# Shaping a minibinder against a bacterial HEPN domain protein

The target, a bacterial HEPN domain-containing protein: MRRAERSVRSARNLLDDGDHDFAVSRAYYAMFYAATAALLQRGIKRARHSGVIAAFAEHLVKSGTFTREHQLALQAAFRDRSKGDYTGDFPPRELVEQRIEEARQFVAAVAHFLRTEGVPID

The starting binder, 91 residues long: MEEKIEILEDYYFEAAGKIEEDKDLKKGLEYIEKFMEIVRENLEADEKYEEVFEKYSKEFEEIVENSDDIDKLLDLFEKLWLELINLIEAE

Computed backbone of the complex, before any changes:
Amino acid sequence: MRRAERSVRSARNLLDDGDHDFAVSRAYYAMFYAATAALLQRGIKRARHSGVIAAFAEHLVKSGTFTREHQLALQAAFRDRSKGDYTGDFPPRELVEQRIEEARQFVAAVAHFLRTEGVPID
Amino acid sequence: MEEKIEILEDYYFEAAGKIEEDKDLKKGLEYIEKFMEIVRENLEADEKYEEVFEKYSKEFEEIVENSDDIDKLLDLFEKLWLELINLIEAE
């Protein structure tokens, strides 16, 4: 979780420096690291980014543990990062700001989830 | 437009996840072919999509016939998805 939180802060700093492609990439990784941590709490591990995203949707969104908006944010950030690698087109500042805020909310939701799942049932 | 990509992306990730879990190249090709049919059902018919499908189908079949590498199949499937996104957004 600390890596995910650091990634959100780094994305903000990169955007302020005008590095839009790096900023959106860090926003994606913040959500990716958080999703991986949430899945590990449920004993689920995937080797590929697409596997992590698919498992998050199947096991954590379909169950109602996380929202459709969390799923869409993760998937949109994945597309934005991938397109930057392919086309050289960079997302506009407004889109990057949206992704960073989505990443911040996503990471906060996962942090809350991990705290509640860490409580023993006696 | 964005809604169409969101809908198709649900199917993309569902297929990709099943391919990684099953680790079966022939089943993997079946999941990809089913995904292509879902794309056809959700988009207006256009030769540009069929040209992409034909190009990638040949490459998918080559991987299934000549490799045991599920990661090659998944890498190519991701490239197909990204190319489809670019075509949809260019409309």

The site on the target had two parts. A helical face ran through Ser50, Ile53, Ala54, Leu72, Gln75 and Phe78, with positive charges at Arg68, Arg79 and Lys83. Beside it, a loop presented Arg46, Ala47 and Arg48. The binder met both with its first and fourth helices.

Every structure and binding outcome here was computed, and none was measured. Each variant was built on the best design so far, the baseline, and compared with it. All replacements were in the binder.

## Along the helical face

The first variant had glutamine in place of Glu6, which rested against the target's Leu72, and valine in place of Lys79, which grazed the target's Tyr86. Its predicted bond with the target was stronger than the starting design's, and it became the baseline. Both new residues kept the old contacts. Shedding a charge beside a leucine may have helped, as may removing a lysine facing a positive site, but the two effects could not be separated.

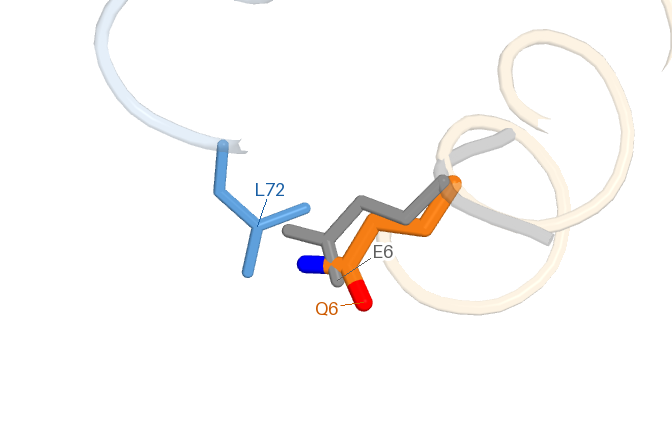
Glutamine in place of Glu6 beside the target's Leu72, with the old side chain gray, the new one orange and target residues blue. These views use one predicted model apiece and draw its polar contacts as dashes; a bond that most other predictions lack is treated as absent in the text.

Next came aspartate in place of Glu78, which lightly touched the target's Arg48, Phe78 and Ser82, and histidine in place of Asn86, which had no lasting contact. With these installed, the design was predicted to be a far inferior binder. Asp78 brushed only Phe78, and His86 still had no partner. Shorter reach at position 78 may have mattered, though such faint contacts hardly explain so large a drop.

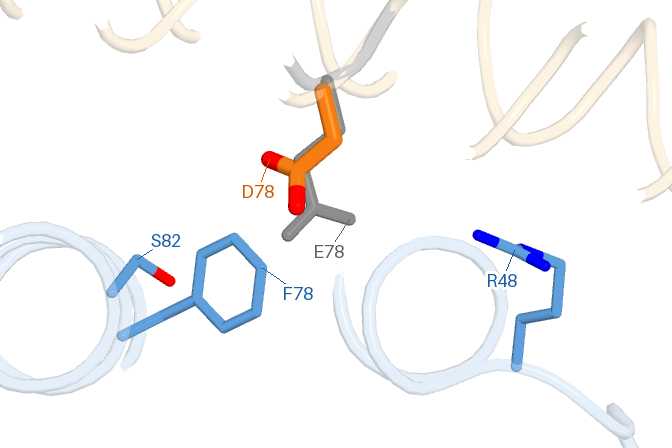
Aspartate in place of Glu78, with the target's Arg48, Phe78 and Ser82.

The binder's Asp10 formed a salt bridge with the target's Arg68, and the next variant put threonine in its place. The computed outcome was a large loss of binding. The bridge was gone, and Thr10 merely skimmed the target's Gln75. Since this replacement came alone, we can reasonably infer that the position needed its negative charge.

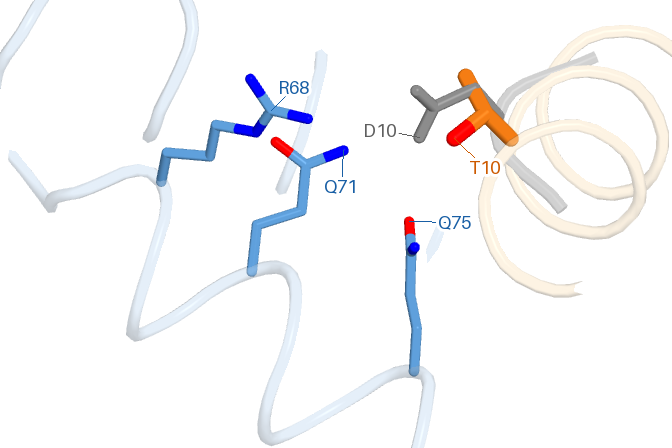
Threonine in place of Asp10, with the target's Arg68, Gln71 and Gln75.

Then came leucine in place of Phe13, whose ring nestled among the target's Ser50, Ile53, Ala54, Gln75 and Phe78. The predicted affinity trailed the baseline's by a wide margin. Leucine kept most of those neighbors but lost Ala54, and new contacts from the binder's Glu9 and Asp10 to Gln75 did not compensate. Being hydrophobic was apparently not enough: the pocket seemed to suit the size and flat shape of a phenyl ring.

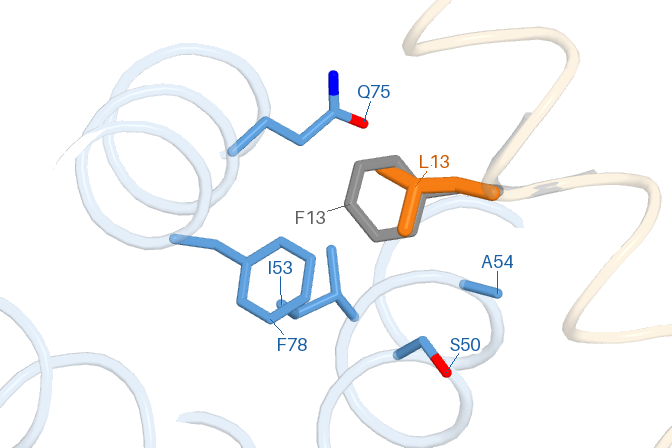
Leucine in place of Phe13 among the target's Ser50, Ile53, Ala54, Gln75 and Phe78.

Another variant paired aspartate in place of Glu9, a salt-bridge partner of the target's Arg79, with tyrosine in place of Trp81, which lay against the target's Phe78 and Arg79. The modelled bond was about as strong as the baseline's, so neither was adopted. Asp9 kept the bridge and also met Gln75, while Tyr81 kept the tryptophan's partners. Either both were harmless or their effects cancelled.

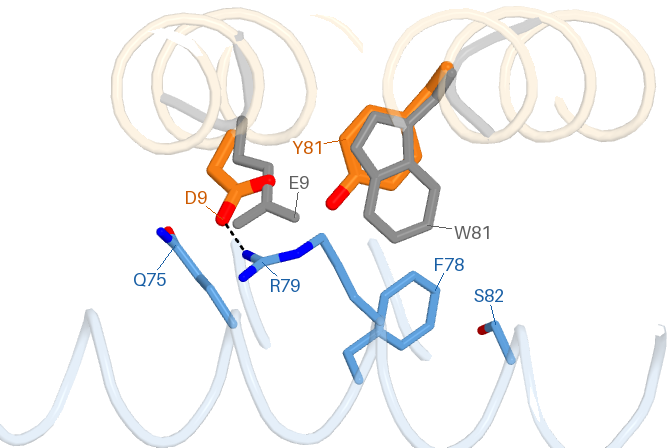
Tyrosine in place of Trp81 and aspartate in place of Glu9, with the target's Gln75, Phe78, Arg79 and Ser82.

The binder's Gln6, resting on the target's Leu72, was then replaced by phenylalanine. With it installed, the design was expected to prove a much poorer binder. The ring only grazed Leu72. You might expect a leucine to welcome a greasy partner, but this spot probably suited a slender, flexible side chain better than a rigid ring.

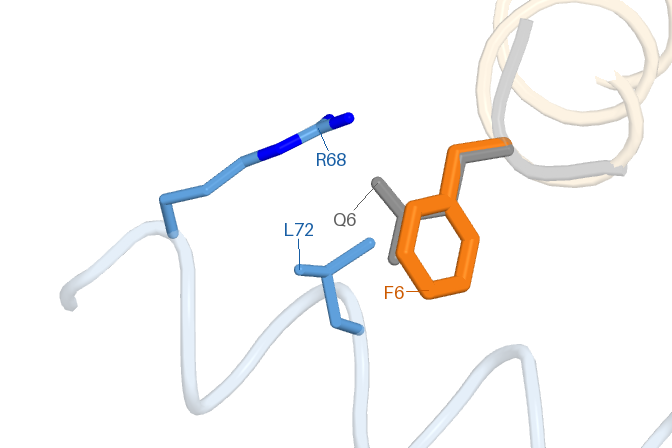
Phenylalanine in place of Gln6, near the target's Arg68 and Leu72.

## Around the target's Arg79 and Lys83

On the fourth helix came methionine in place of Ile85, which leaned on the target's Arg79, and lysine in place of Glu89, which formed a salt bridge with the target's Lys83. The predicted outcome was a steep loss of binding. Met85 made only glancing contact, and Lys89 put a positive charge next to Lys83, although the binder's Glu9 picked up Gln75. Turning attraction into repulsion was a likely cause, but looser packing may have shared the blame.

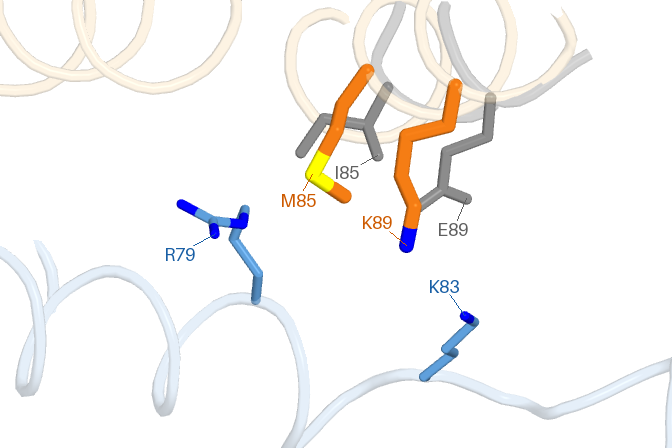
Methionine in place of Ile85 and lysine in place of Glu89, with the target's Arg79 and Lys83.

Aspartate in place of Glu9, the partner of Arg79, then returned with glycine in place of Leu74, which lay along the target's Arg48. The computed affinity roughly equalled the baseline's, and the baseline stayed. Asp9 held the bridge, while Gly74 all but lost Arg48. The binder's Asp10 gained a hydrogen bond to the target's Gln75, and its Val79 and Glu83 engaged the target's Tyr86, but its Glu21 no longer lay against the target's Arg46. Gains and losses may have balanced.

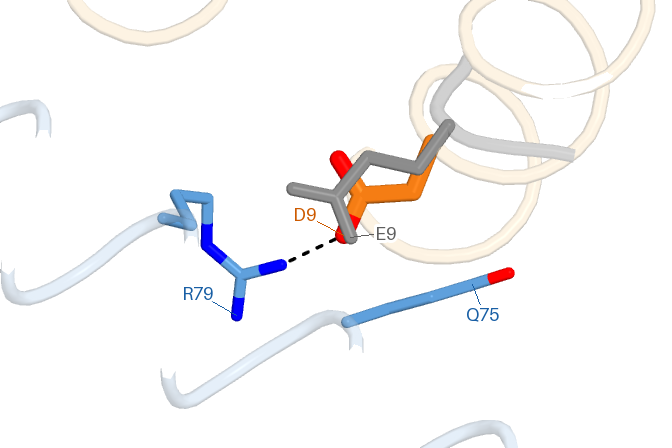
Aspartate in place of Glu9, with the target's Gln75 and Arg79.

What about aspartate in place of Glu9 alone, still facing Arg79? In this variant the predicted bond was stronger than the baseline's, and Asp9 was carried forward. The salt bridge survived, and the neighboring Asp10 gained its hydrogen bond to the target's Gln75. A shorter acid has less freedom to lose on binding, and may have let the helix settle better. Looking back, Tyr81 and Gly74 had probably each cancelled this benefit.

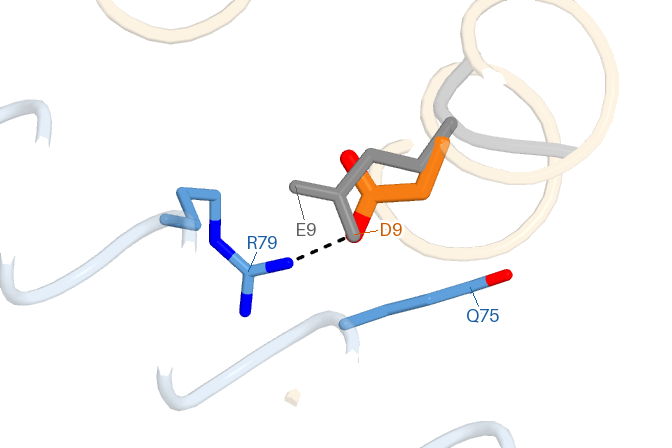
Aspartate as the sole replacement, in place of Glu9, beside the target's Gln75 and Arg79.

Next was valine in place of Ile85, against the target's Arg79. With valine installed, the design was predicted to be a roughly equivalent binder, and isoleucine stayed. Val85 still leaned on Arg79, suggesting that either branched side chain could cover the nonpolar stem of that arginine.

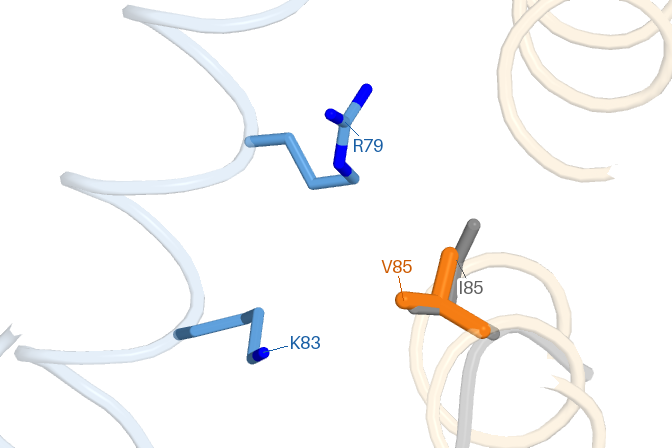
Valine in place of Ile85, near the target's Arg79 and Lys83.

## The arginine loop and its surroundings

One variant combined lysine in place of Ala16, which brushed the target's Ser50, with asparagine in place of Asp71, a salt-bridge partner of the target's Arg48. The computed outcome was a large loss of binding. No reliable complex emerged, so there were no contacts to read. A long, positive side chain may have crowded the interface, and asparagine could not supply the charge for the bridge; either might have sufficed.

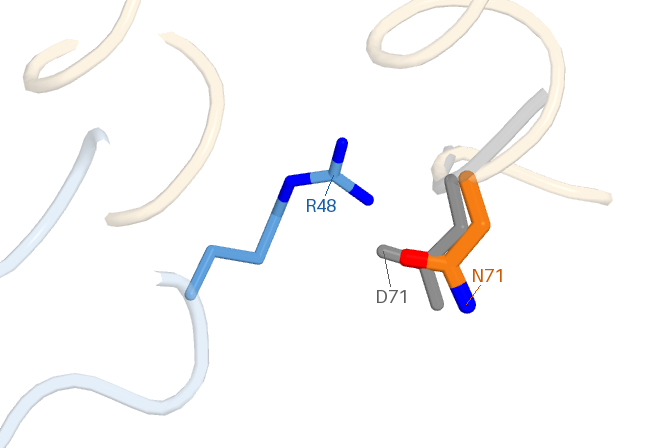
Asparagine in place of Asp71 beside the target's Arg48, overlaid on the baseline's pose.

Then came methionine in place of Phe53, on the binder's third helix with no steady target contact, and asparagine in place of Leu74, alongside the target's Arg48. The predicted affinity about matched the baseline's, and neither was kept. Met53 stayed out of the interface, and Asn74 still lay against Arg48. The binder's Glu78 settled onto the target's Phe78, while Asp10 lost a hydrogen bond to the target's Gln71. Position 74 apparently did not have to be hydrophobic.

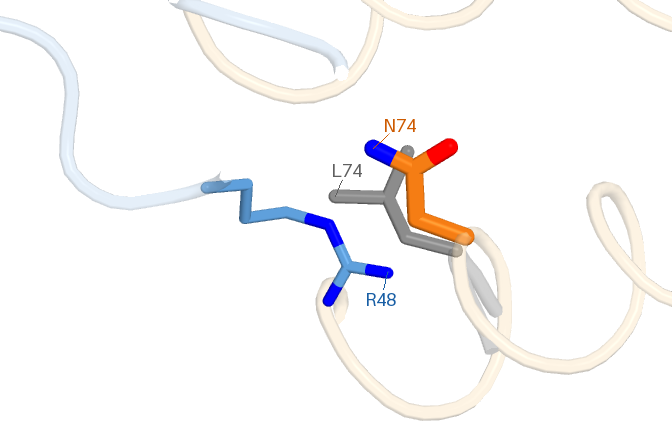
Asparagine in place of Leu74, next to the target's Arg48.

The binder's Glu21 lay against the target's Arg46 and formed a salt bridge with it. With lysine in its place, the modelled bond was weaker than the baseline's. Lys21 still touched Arg46, now like charge against like, but found a new salt bridge with the target's Glu58. That second partner may have softened the cost of reversing the charge.

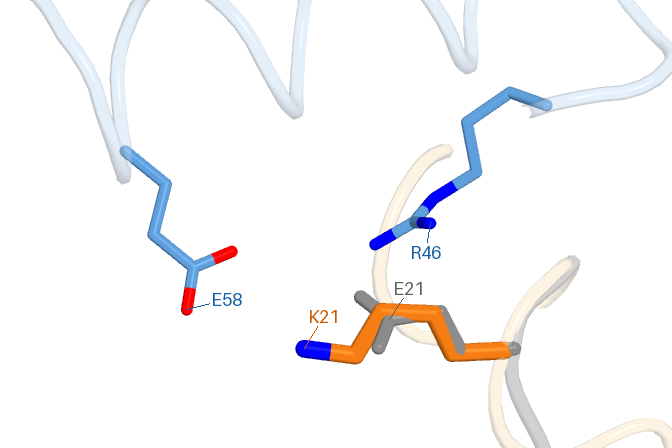
Lysine in place of Glu21, with the target's Arg46 and Glu58.

Next we had tryptophan in place of Asp9, which bridged to the target's Arg79, and valine in place of Leu74, beside the target's Arg48. With both installed, the design was expected to be a far inferior binder. It could not be placed on the target with confidence. Position 74 had already accepted glycine and asparagine in other pairings, so suspicion fell mainly on the bulky, uncharged Trp9, though it was never tried alone.

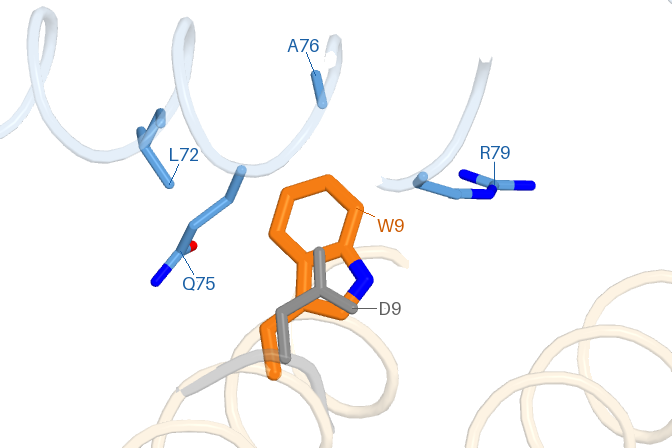
Tryptophan in place of Asp9, with the target's Leu72, Gln75, Ala76 and Arg79.

Another variant had methionine in place of Glu78, in light contact with the target's Arg48, Phe78 and Ser82, and phenylalanine in place of Trp81, against the target's Phe78 and Arg79. The predicted outcome was a severe loss of binding. Again the bound arrangement was uncertain. Losing an acid near Arg48 or shrinking the ring could each have hurt, and the pair left that question open.

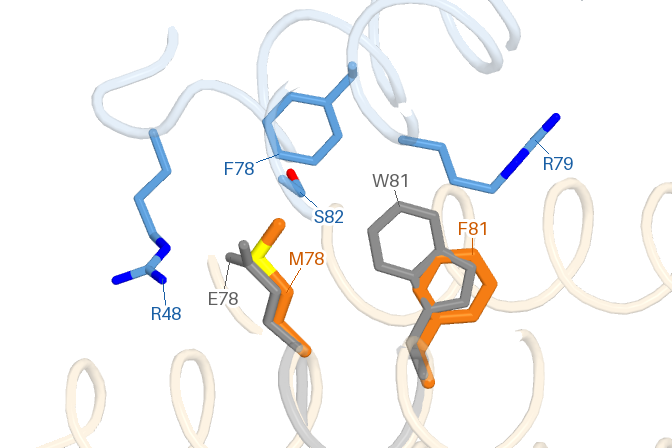
Methionine in place of Glu78 and phenylalanine in place of Trp81, overlaid on the baseline's pose with the target's Arg48, Phe78, Arg79 and Ser82.

The binder's Glu20 touched the target's Arg48 and hydrogen-bonded to the backbone of Ala47 and Arg48. Tyrosine went in its place, together with arginine in place of Glu21, the partner of Arg46. The computed affinity fell far short of the baseline's. Tyr20 lay against both loop arginines but kept only the Ala47 hydrogen bond. Arg21 found no stable partner, and the binder's Phe13 slipped off the target's Ala54. Added packing apparently could not make up for the missing acids.

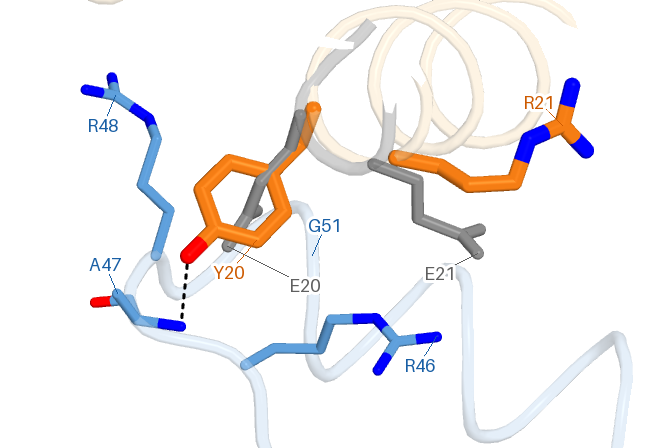
Tyrosine in place of Glu20 and arginine in place of Glu21, with the target's Arg46, Ala47, Arg48 and Gly51.

The same loop contacts were then probed with arginine in place of Glu20 and leucine in place of Glu21. Here the predicted bond was much weaker than the baseline's. No trustworthy pose was found. Arginine cannot accept backbone hydrogen bonds as a carboxylate does, and leucine cannot form a salt bridge, so the grip on the loop was plausibly lost.

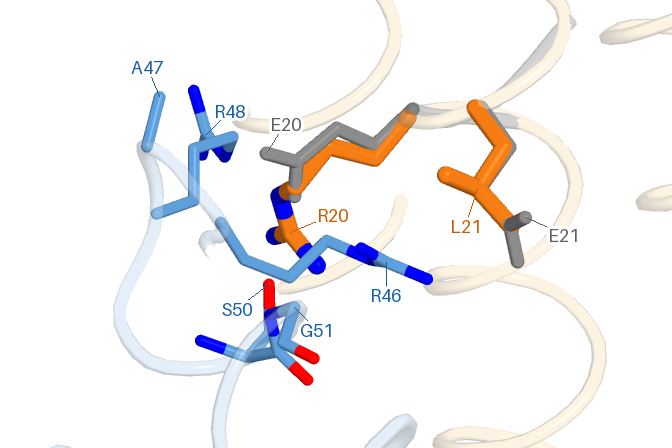
Arginine in place of Glu20 and leucine in place of Glu21, overlaid on the baseline's pose by the target's Arg46, Ala47, Arg48, Ser50 and Gly51.

## Back to the helical face

Leucine in place of Ile5, which rested on the target's Arg79, came with asparagine in place of Leu74, beside the target's Arg48. With these installed, the design was predicted to be a superior binder, and it became the baseline. Both residues kept their partners. The binder's Glu2 gained a salt bridge to Arg79, and Asp9 nestled against the target's Gln75 and Arg79. Since Asn74 had brought no gain in its earlier pairing, Leu5 may have reseated the start of the helix, but it was not tested alone.

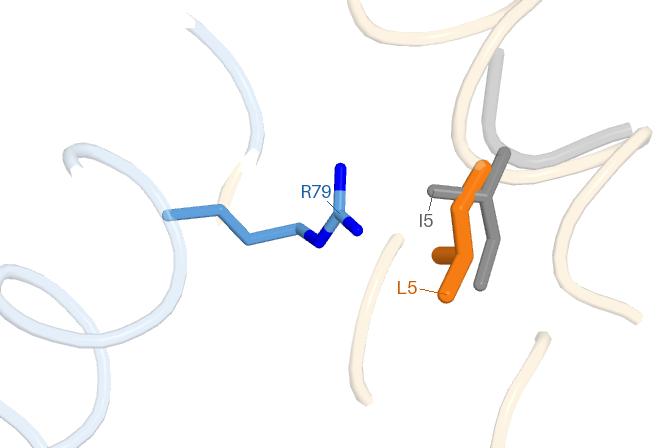
Leucine in place of Ile5, against the target's Arg79.

Then came tryptophan in place of Phe13, in the pocket by the target's Ile53 and Phe78, with serine in place of Gly17, which skimmed the target's Ala54. The computed outcome was a large loss of binding. The complex could not be modelled with confidence. Both replacements added bulk where the helix ran close to the target, so crowding was a plausible cause, from either or both.

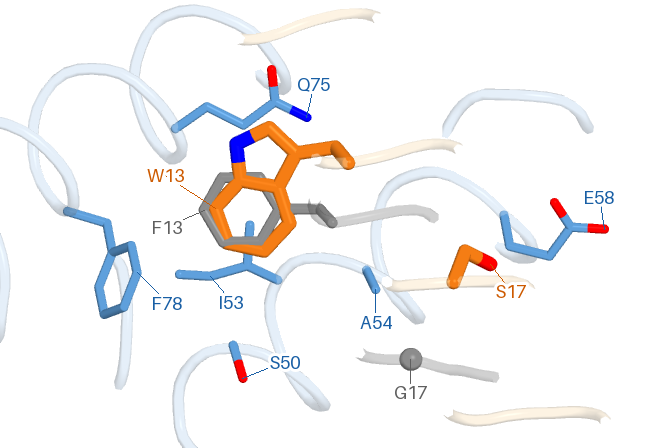
Tryptophan in place of Phe13 and serine in place of Gly17, with the target's Ser50, Ile53, Ala54, Glu58, Gln75 and Phe78.

## The whole interface

The best design overall carried Leu5, Gln6, Asp9, Asn74 and Val79. It was predicted to bind far better than the starting design, with a confidently modelled interface.

Its sequence: MEEKLQILDDYYFEAAGKIEEDKDLKKGLEYIEKFMEIVRENLEADEKYEEVFEKYSKEFEEIVENSDDIDKLNDLFEVLWLELINLIEAE

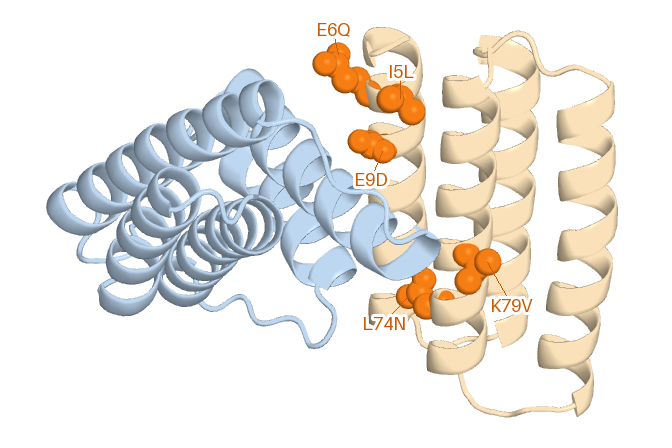
The final complex, with the target pale blue, the binder pale orange and side chains that differ from the start as orange spheres.

So what did this target want? The predictions favored acids facing its positive charges: the binder's Glu2 and Asp9 at Arg79, Asp10 at Arg68, Glu21 at Arg46, Asp71 and Asp75 at Arg48, and Glu89 at Lys83, with Glu20 holding the loop backbone. The cleanest evidence came from single replacements at positions 9, 10 and 21, and at position 9 the shorter acid was preferred.

Between those charges, the predictions favored a close fit. That meant phenylalanine at binder position 13, leucine at 5, and isoleucine or valine at 85, with Trp81 and Leu82 covering the target's helix from Phe78 to Tyr86. Glutamine suited position 6, position 74 accepted asparagine, and Glu78 was best left alone. The things to avoid were neutralizing or reversing the interface acids, a ring at position 6, a smaller side chain at 13 and, less certainly, extra bulk at 9, 13, 16 or 17.